Client: The target is a lipoate–protein ligase from the TACK group, possibly just one domain of it: MRRTSMGKTLKVEMTMNVSEGRIVNVTISGDFFAYPSETLEELELEIRGKTVEEALKIIDDYEGRVKLVGASLQDVKQLIQQAGREKPDRKSPA

The starting binder is a nanobody, numbered sequentially along its chain: QVQLQESGGGLVQAGGSLRLSCAASGSISSINGMGWYRQAPGKEREFVAGIASRGDSIYADSVKGRFTISRDNDTVYLQMNSLKPEDTAVYYCAAQEFRPNGPNKLKEYWGQGTQVTVSS

Here is the predicted structure of the unmutated complex.
Amino acid sequence: MRRTSMGKTLKVEMTMNVSEGRIVNVTISGDFFAYPSETLEELELEIRGKTVEEALKIIDDYEGRVKLVGASLQDVKQLIQQAGREKPDRKSPA
Amino acid sequence: QVQLQESGGGLVQAGGSLRLSCAASGSISSINGMGWYRQAPGKEREFVAGIASRGDSIYADSVKGRFTISRDNDTVYLQMNSLKPEDTAVYYCAAQEFRPNGPNKLKEYWGQGTQVTVSS
């Protein structure tokens, strides 16, 4: 199921296998400069197949390996957490 | 397609200053950030400075306090002060765009480079 989380300068689009609680795909985009640019793609690929909790640890490993200007990897973590919490919400009376 | 054109390189004595310019043209509305890299002979290309579309900037530690990145419309500048012989390199401008319909990659555009030579 596809999820989108947005901040001021950052967008995360995430597809999840809800029954397994695992990330199928993630795209990180926004108004930022990334250095090195290929390392951001590597991060996106490494997150595939992981739970949200595992993805957050992977992003921590990328601190110091990729720098974002205008955004941060902490912002990415927050948006991924938000996207994970946006499972179909069982609102009270339907 | 984005095209980048650099200018302002040259020979300068240690302690001197240079200002590099990089003009972007073409389909520039999708560019999210721009930056400067450099490559000295026998070394890997290294990051120098970057600037996001909103003006936030970052510098490599080796140039903090001496170099300033700035942006004026479609042109990015690198003001280089207190130049040292170890700043001698080819300086490259780069621009980044998120592709609307492709693999999950930044598209990165590069200038041809401009030589900066700092003599002692």
């Amino acid at each position: 199921m596809r999820r989108t989380s947005m901040g001021k300068t950052l967008k995360v689009e995430m597809t999840m296998n809800v029954s397994e609680g695992r990330i199928v795909n993630v795209t990180i985009s926004g108004d930022f400069f990334a250095y090195p640019s290929e390392t951001l793609e590597e991060l996106e690929l490494e997150i595939r197949g992981k739970t949200v909790e595992e993805a957050l640890k992977i992003i921590d490993d990328y601190e110091g390996r990729v720098k974002l200007v205008g955004a941060s990897l902490q912002d990415v973590k927050q948006l991924i957490q938000q996207a994970g919490r946006e499972k179909p919400d069982r609102k009270s009376p339907a | 397609q984005v095209q980048l054109q650099e200018s302002g390189g040259g020979l300068v004595q240690a302690g001197g200053s240079l200002r590099l310019s990089c003009a972007a043209s073409g389909s520039i509305s999708s560019i999210n950030g721009m930056g400067w890299y450099r490559q000295a002979p026998g070394k890997e290309r290294e990051f120098v400075a970057g600037i996001a579309s909103r003006g936030d900037s970052i510098y490599a530690d080796s140039v903090k306090g001496r170099f300033t990145i700035s942006r004026d419309n479609d042109t990015v500048y690198l003001q280089m002060n207190s130049l040292k012989p170890e700043d001698t390199a080819v300086y490259y401008c780069a621009a980044q765009e998120f592709r609307p319909n492709g693999p999950n990659k930044l598209k990165e555009y590069w200038g041809q480079g401009t030589q900066v030579t700092v003599s002692s």

Where do they meet?

Consultant: The site includes the target's strand and loop residues from T27 to Y35, the helix face from S37 to E44, and K67, V69 and G70. The binder's framework Y37 and F47 rest on target F33 and Y35, while its CDR loops reach the rest. Every structure and binding verdict here is computed, not measured.

Client: What does D56E in CDR2 do?

Consultant: Predicted binding is essentially unchanged. Binder D56 touches target G70, and the longer glutamate also reaches V69 and hydrogen-bonds to the G70 backbone. These additions bring no clear gain, so the start remains the baseline.

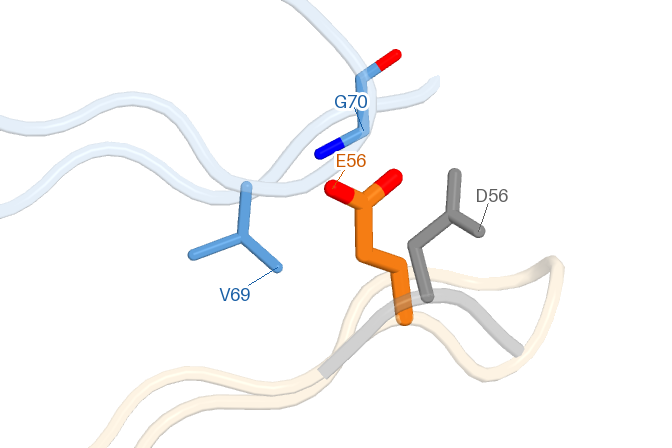
D56E beside target V69 and G70, with the old side chain gray, the new one orange and target residues blue. Here and below, any dashes link polar atoms that lie close in one sampled model; only those that persist from model to model count as bonds in the text.

Client: How about N32Q in CDR1, with G50T and R54Y in CDR2?

Consultant: This candidate is expected to be a much weaker binder. In the baseline, binder N32 hydrogen-bonds to target G30 and D31, binder R54 lies against target T9, and binder G50 grazes target F33 and V69. All three side chains change shape, but without a reliable pose I can't single one out.

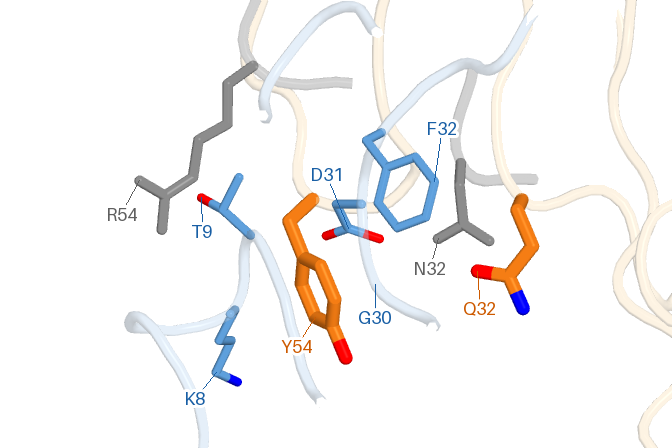
N32Q and R54Y near target T9, G30 and D31.

Client: And G33D in CDR1, with S53W and D56E?

Consultant: It falls far behind in the prediction. Binder G33 skims target F32 and F33, and binder S53 skims target D31. D56E is tolerated alone, so I suspect the charge beside aromatic rings or the bulky tryptophan, though the candidate's placement is uncertain.

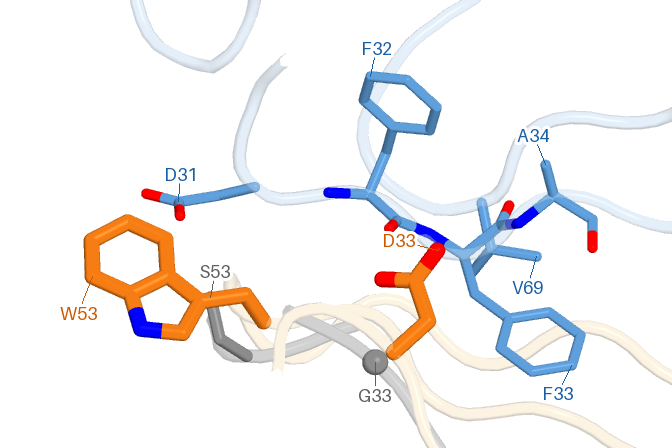
G33D and S53W laid onto the baseline pose, near target D31, F32 and F33.

Client: What about M34L, I51W and F98L, spanning the CDRs?

Consultant: They underperform in silico, with no dependable pose. Binder M34 and I51 hardly meet the target, whereas binder F98 sits against target S29, G30 and F32. Losing that ring may matter, but so may disturbing the nanobody's own packing.

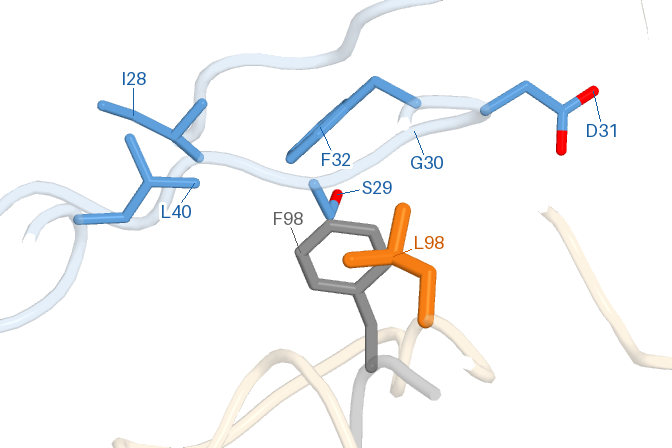
F98L near target S29, G30 and F32.

Client: Does N104D in CDR3 change anything?

Consultant: The candidate comes out level in the prediction. Binder N104 hydrogen-bonds to target N25, V26 and T27; aspartate loses those bonds and sits near the similarly charged target E41. That suggests the bonds contribute little. The baseline stays.

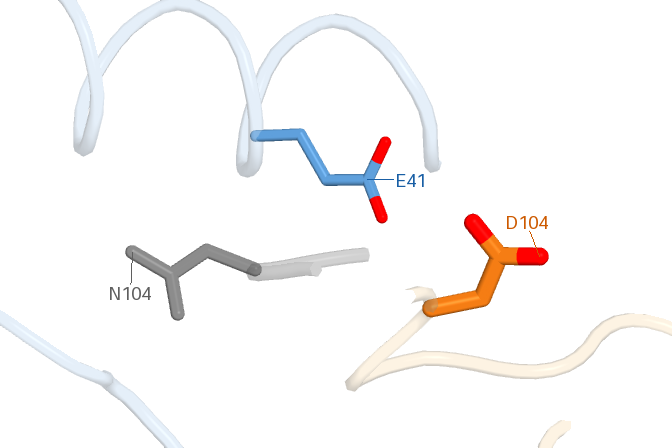
N104D near target E41, with the old binder laid onto the new pose.

Client: What happens with S57I in CDR2?

Consultant: It is predicted to destabilize the complex. Binder S57 only brushes target V69, and the isoleucine version has no trustworthy pose, so the contacts don't explain the loss.

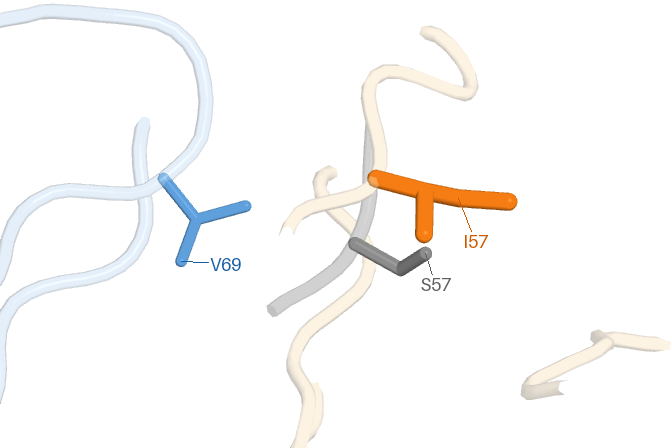
S57I near target V69.

Client: And G50T with I51L?

Consultant: The pair comes out behind in the prediction. Both original residues lie at the fringe of target F33 and V69. Threonine might crowd a spot that glycine leaves open, but the pose is uncertain and neither edit is isolated.

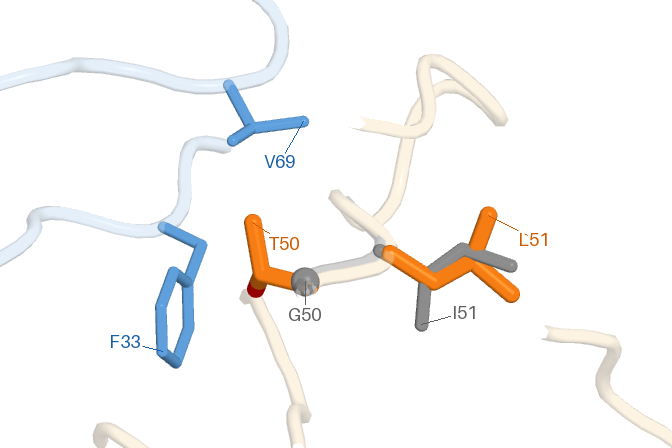
G50T and I51L laid onto the baseline pose, near target F33 and V69.

Client: What does N32S do?

Consultant: It is expected to make a stronger binder, and it becomes the baseline. Asparagine's hydrogen bonds to target G30 and D31 give way to one with the backbone of target F32. The shorter polar side chain probably lets CDR1 settle better against this loop.

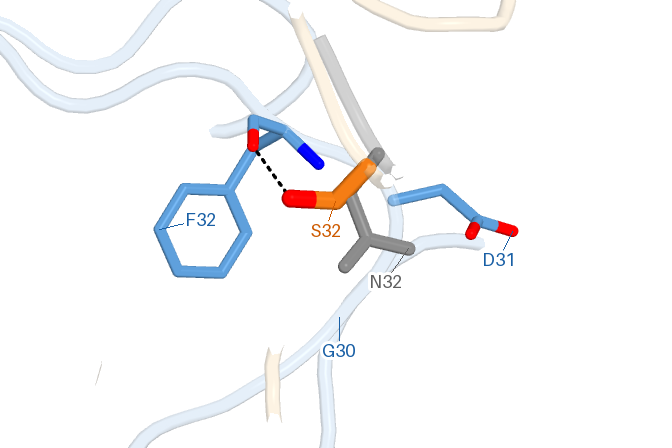
N32S beside target G30, D31 and F32.

Client: How do D56T and N104Y fare on that baseline?

Consultant: Together they underperform in silico. Binder T56 adds target V69 to the G70 contact. Binder N104 has no consistent partner in this baseline, while tyrosine meets target E41, and binder K105 gains a salt bridge to target E13. These added contacts don't account for the decline.

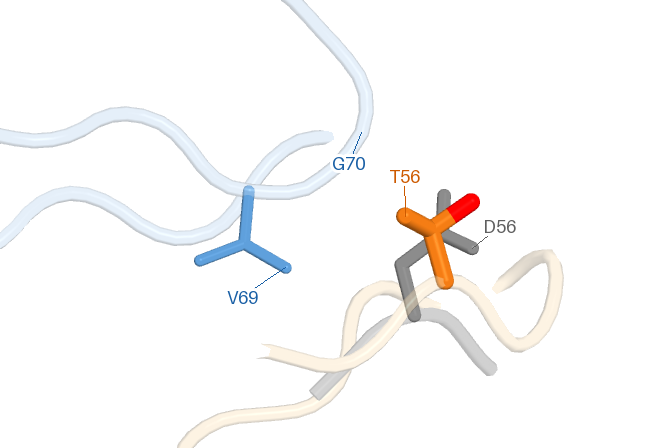
D56T beside target V69 and G70.

Client: What about F98Y and E108H in CDR3?

Consultant: They are predicted to destabilize the complex severely, and no convincing pose emerges. In the baseline, binder F98 nestles against target S29, G30, F32 and L40, where a hydroxyl may fit poorly. Binder E108 hydrogen-bonds to target S37, despite the nearby negative charge of target E38. Either edit could be responsible.

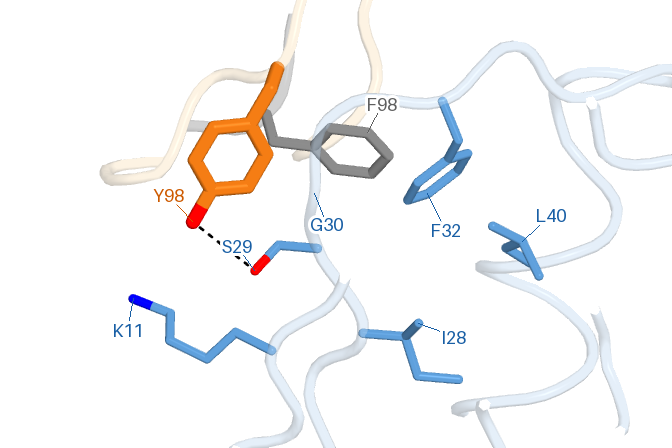
F98Y near target S29, G30, F32 and L40.

Client: And F98W alone?

Consultant: It performs about the same in silico, so the baseline holds. The larger ring keeps target S29, F32 and L40, gives up G30, and extends to A34, S37 and E41. There seems to be room for it, without a clear benefit.

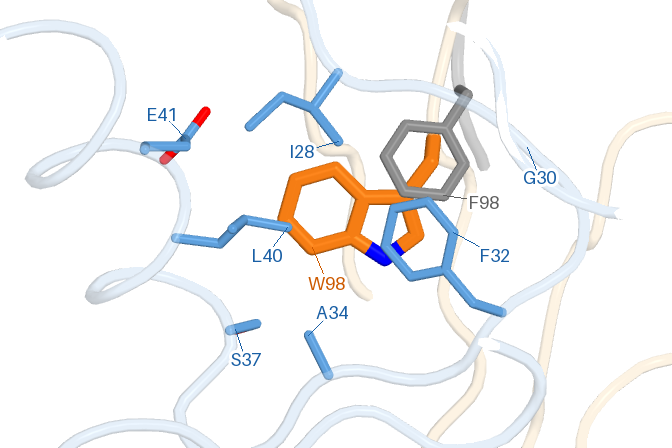
F98W among target F32, A34, S37, L40 and E41.

Client: Suppose F98W comes with S32N and G33F?

Consultant: That candidate is expected to be a weaker binder. Binder F33 meets target F32, F33 and V69, but the pose shifts. Binder F47 leaves target F33 and Y35, binder W98 retains only target S29, and the restored binder N32 bonds to target G30 instead of F32. The added ring may displace the nanobody, although undoing N32S probably costs something too.

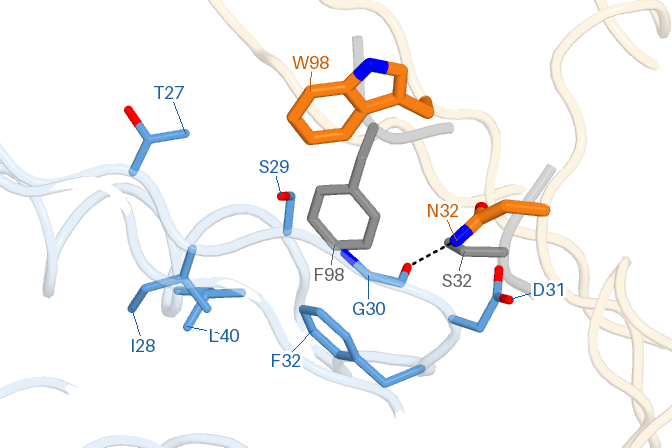
F98W and S32N near target S29, G30 and F32.

Client: What does F98V do?

Consultant: It comes out behind in the prediction. Valine touches target G30 and D31, losing phenylalanine's contacts with S29, F32 and L40, and the nanobody shifts. As a lone edit, it suggests that this position needs enough bulk to reach the hydrophobic residues.

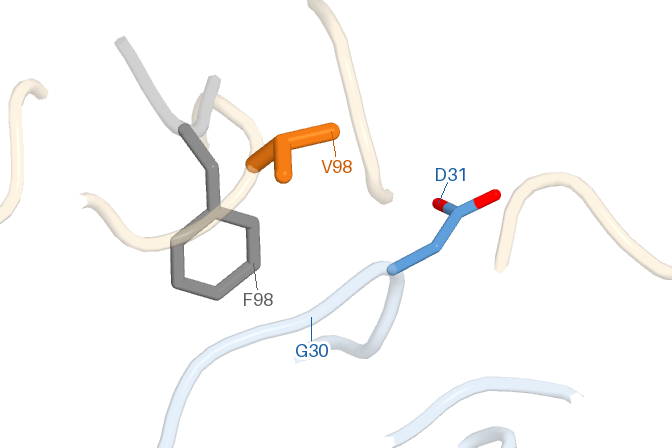
F98V near target G30 and D31, with the old binder laid onto the new pose.

Client: How about D56E with I58L in CDR2?

Consultant: The pair is predicted to stabilize the complex, and both edits enter the baseline. Binder E56 again adds target V69 and a hydrogen bond to the G70 backbone. Binder L58 keeps isoleucine's contact with target V69 and also reaches K67, whose long side chain offers a greasy surface. D56E was neutral on the starting design, which hints at leucine or the combination, but I58L is never tested alone.

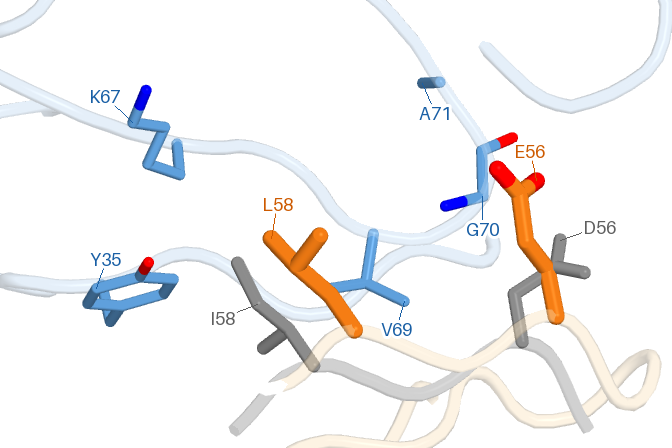
D56E and I58L beside target K67, V69 and G70.

Client: And S32D with G50E?

Consultant: They underperform badly in silico. Binder S32 lies against target D31 and bonds to the F32 backbone, so aspartate could put like charges together. Glutamate at binder position 50 would bring charge toward hydrophobic target F33 and V69. Both explanations are tentative, since the model can't place this candidate reliably.

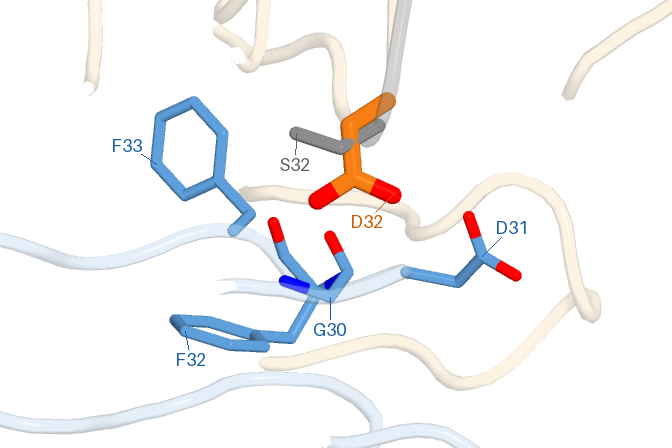
S32D laid onto the baseline pose, near target D31 and F32.

Client: What about S53N, Q96R and K105V?

Consultant: The candidate is expected to be a far weaker binder, and its pose is unresolved. Binder Q96, in CDR3, rests on target F33 and hydrogen-bonds to the A34 backbone, a fit that a long, charged arginine could spoil. Binder S53 grazes target D31 and binder K105 touches target T27, so those edits may contribute too.

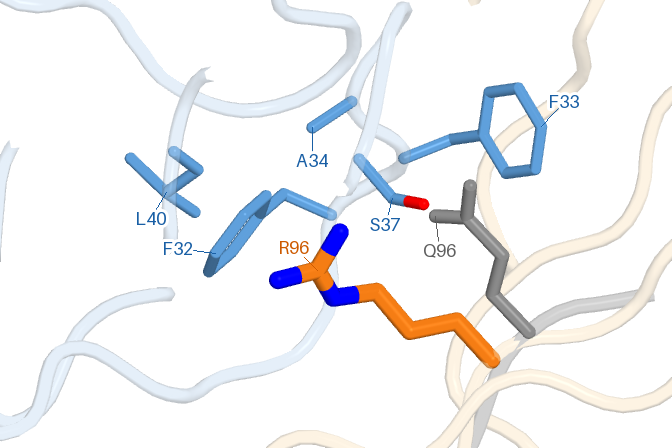
Q96R near target F33 and A34.

Client: And S53Q, F98W and L106N?

Consultant: These come out ahead in the prediction and form the new baseline. Binder Q53 now lies against target D31. Binder W98 keeps target F32 and L40, adds A34, S37 and E41, and forms a backbone hydrogen bond with G30. Binder N106 gives up leucine's contact with target S37, while the unedited binder R99 gains a salt bridge to target D31 and a bond to the G30 backbone. CDR3 may be better seated, but F98W alone was neutral earlier, and the credit belongs to the set.

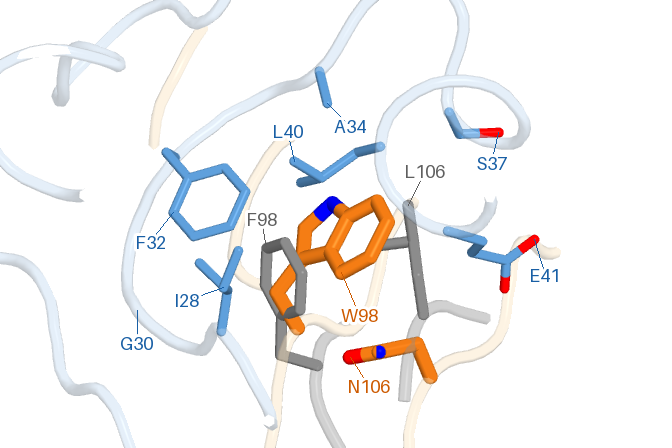
F98W and L106N near target G30, F32, S37, L40 and E41.

Client: What do G35L, P100T and E108D do?

Consultant: They are predicted to destabilize the complex. Binder L35 presses on target F33, binder T100 loses proline's contact with target K11, and binder D108 keeps the bond to target S37 while sitting near E38. Binder Y37 and F47 lose target Y35 and F33 respectively, and binder S32 loses a backbone bond to target F32. New polar contacts elsewhere apparently don't compensate, though no single edit can be blamed.

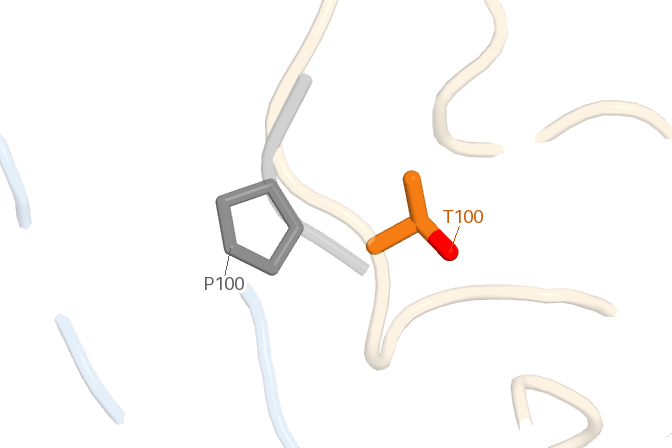
P100T, with the old binder laid onto the new pose and no target residue close enough to draw.

Client: Which design is best overall?

Consultant: The one carrying N32S, S53Q, D56E, I58L, F98W and L106N: QVQLQESGGGLVQAGGSLRLSCAASGSISSISGMGWYRQAPGKEREFVAGIAQRGESLYADSVKGRFTISRDNDTVYLQMNSLKPEDTAVYYCAAQEWRPNGPNKNKEYWGQGTQVTVSS

It is expected to be a much stronger binder than the start, with moderate confidence in the modelled interface.

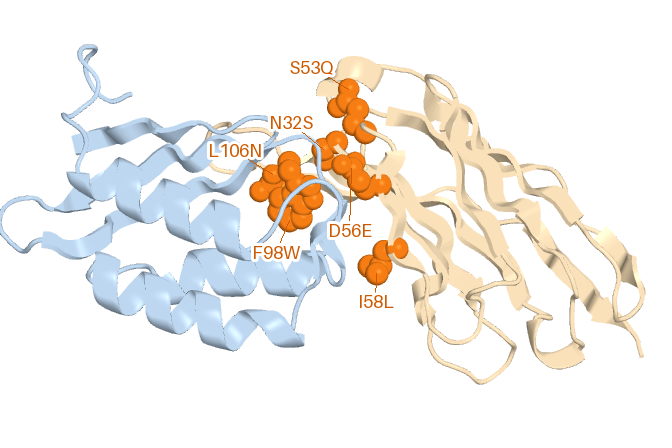
The final complex, with the target pale blue, the binder pale orange and side chains that differ from the start as orange spheres.

Client: What does this target want from a binder?

Consultant: The predictions favor aromatic binder Y37 and F47 over target F33 and Y35, and a large hydrophobic ring, phenylalanine or tryptophan, at binder 98 against target F32 and L40. They favor small, polar serine at binder 32 for the target F32 backbone, and binder E56 with L58 along target K67, V69 and G70. The best design also sets binder Q53 and R99 by acidic target D31, and keeps the hydrogen bonds from binder Q96 and E108 to target A34 and S37.

They disfavor valine at binder 98 and isoleucine at 57. Replacing binder glycines 33, 35 or 50 also looks risky, though that evidence comes entirely from combined edits. Extra contacts alone don't ensure better predicted binding, especially when the framework's aromatic packing is lost.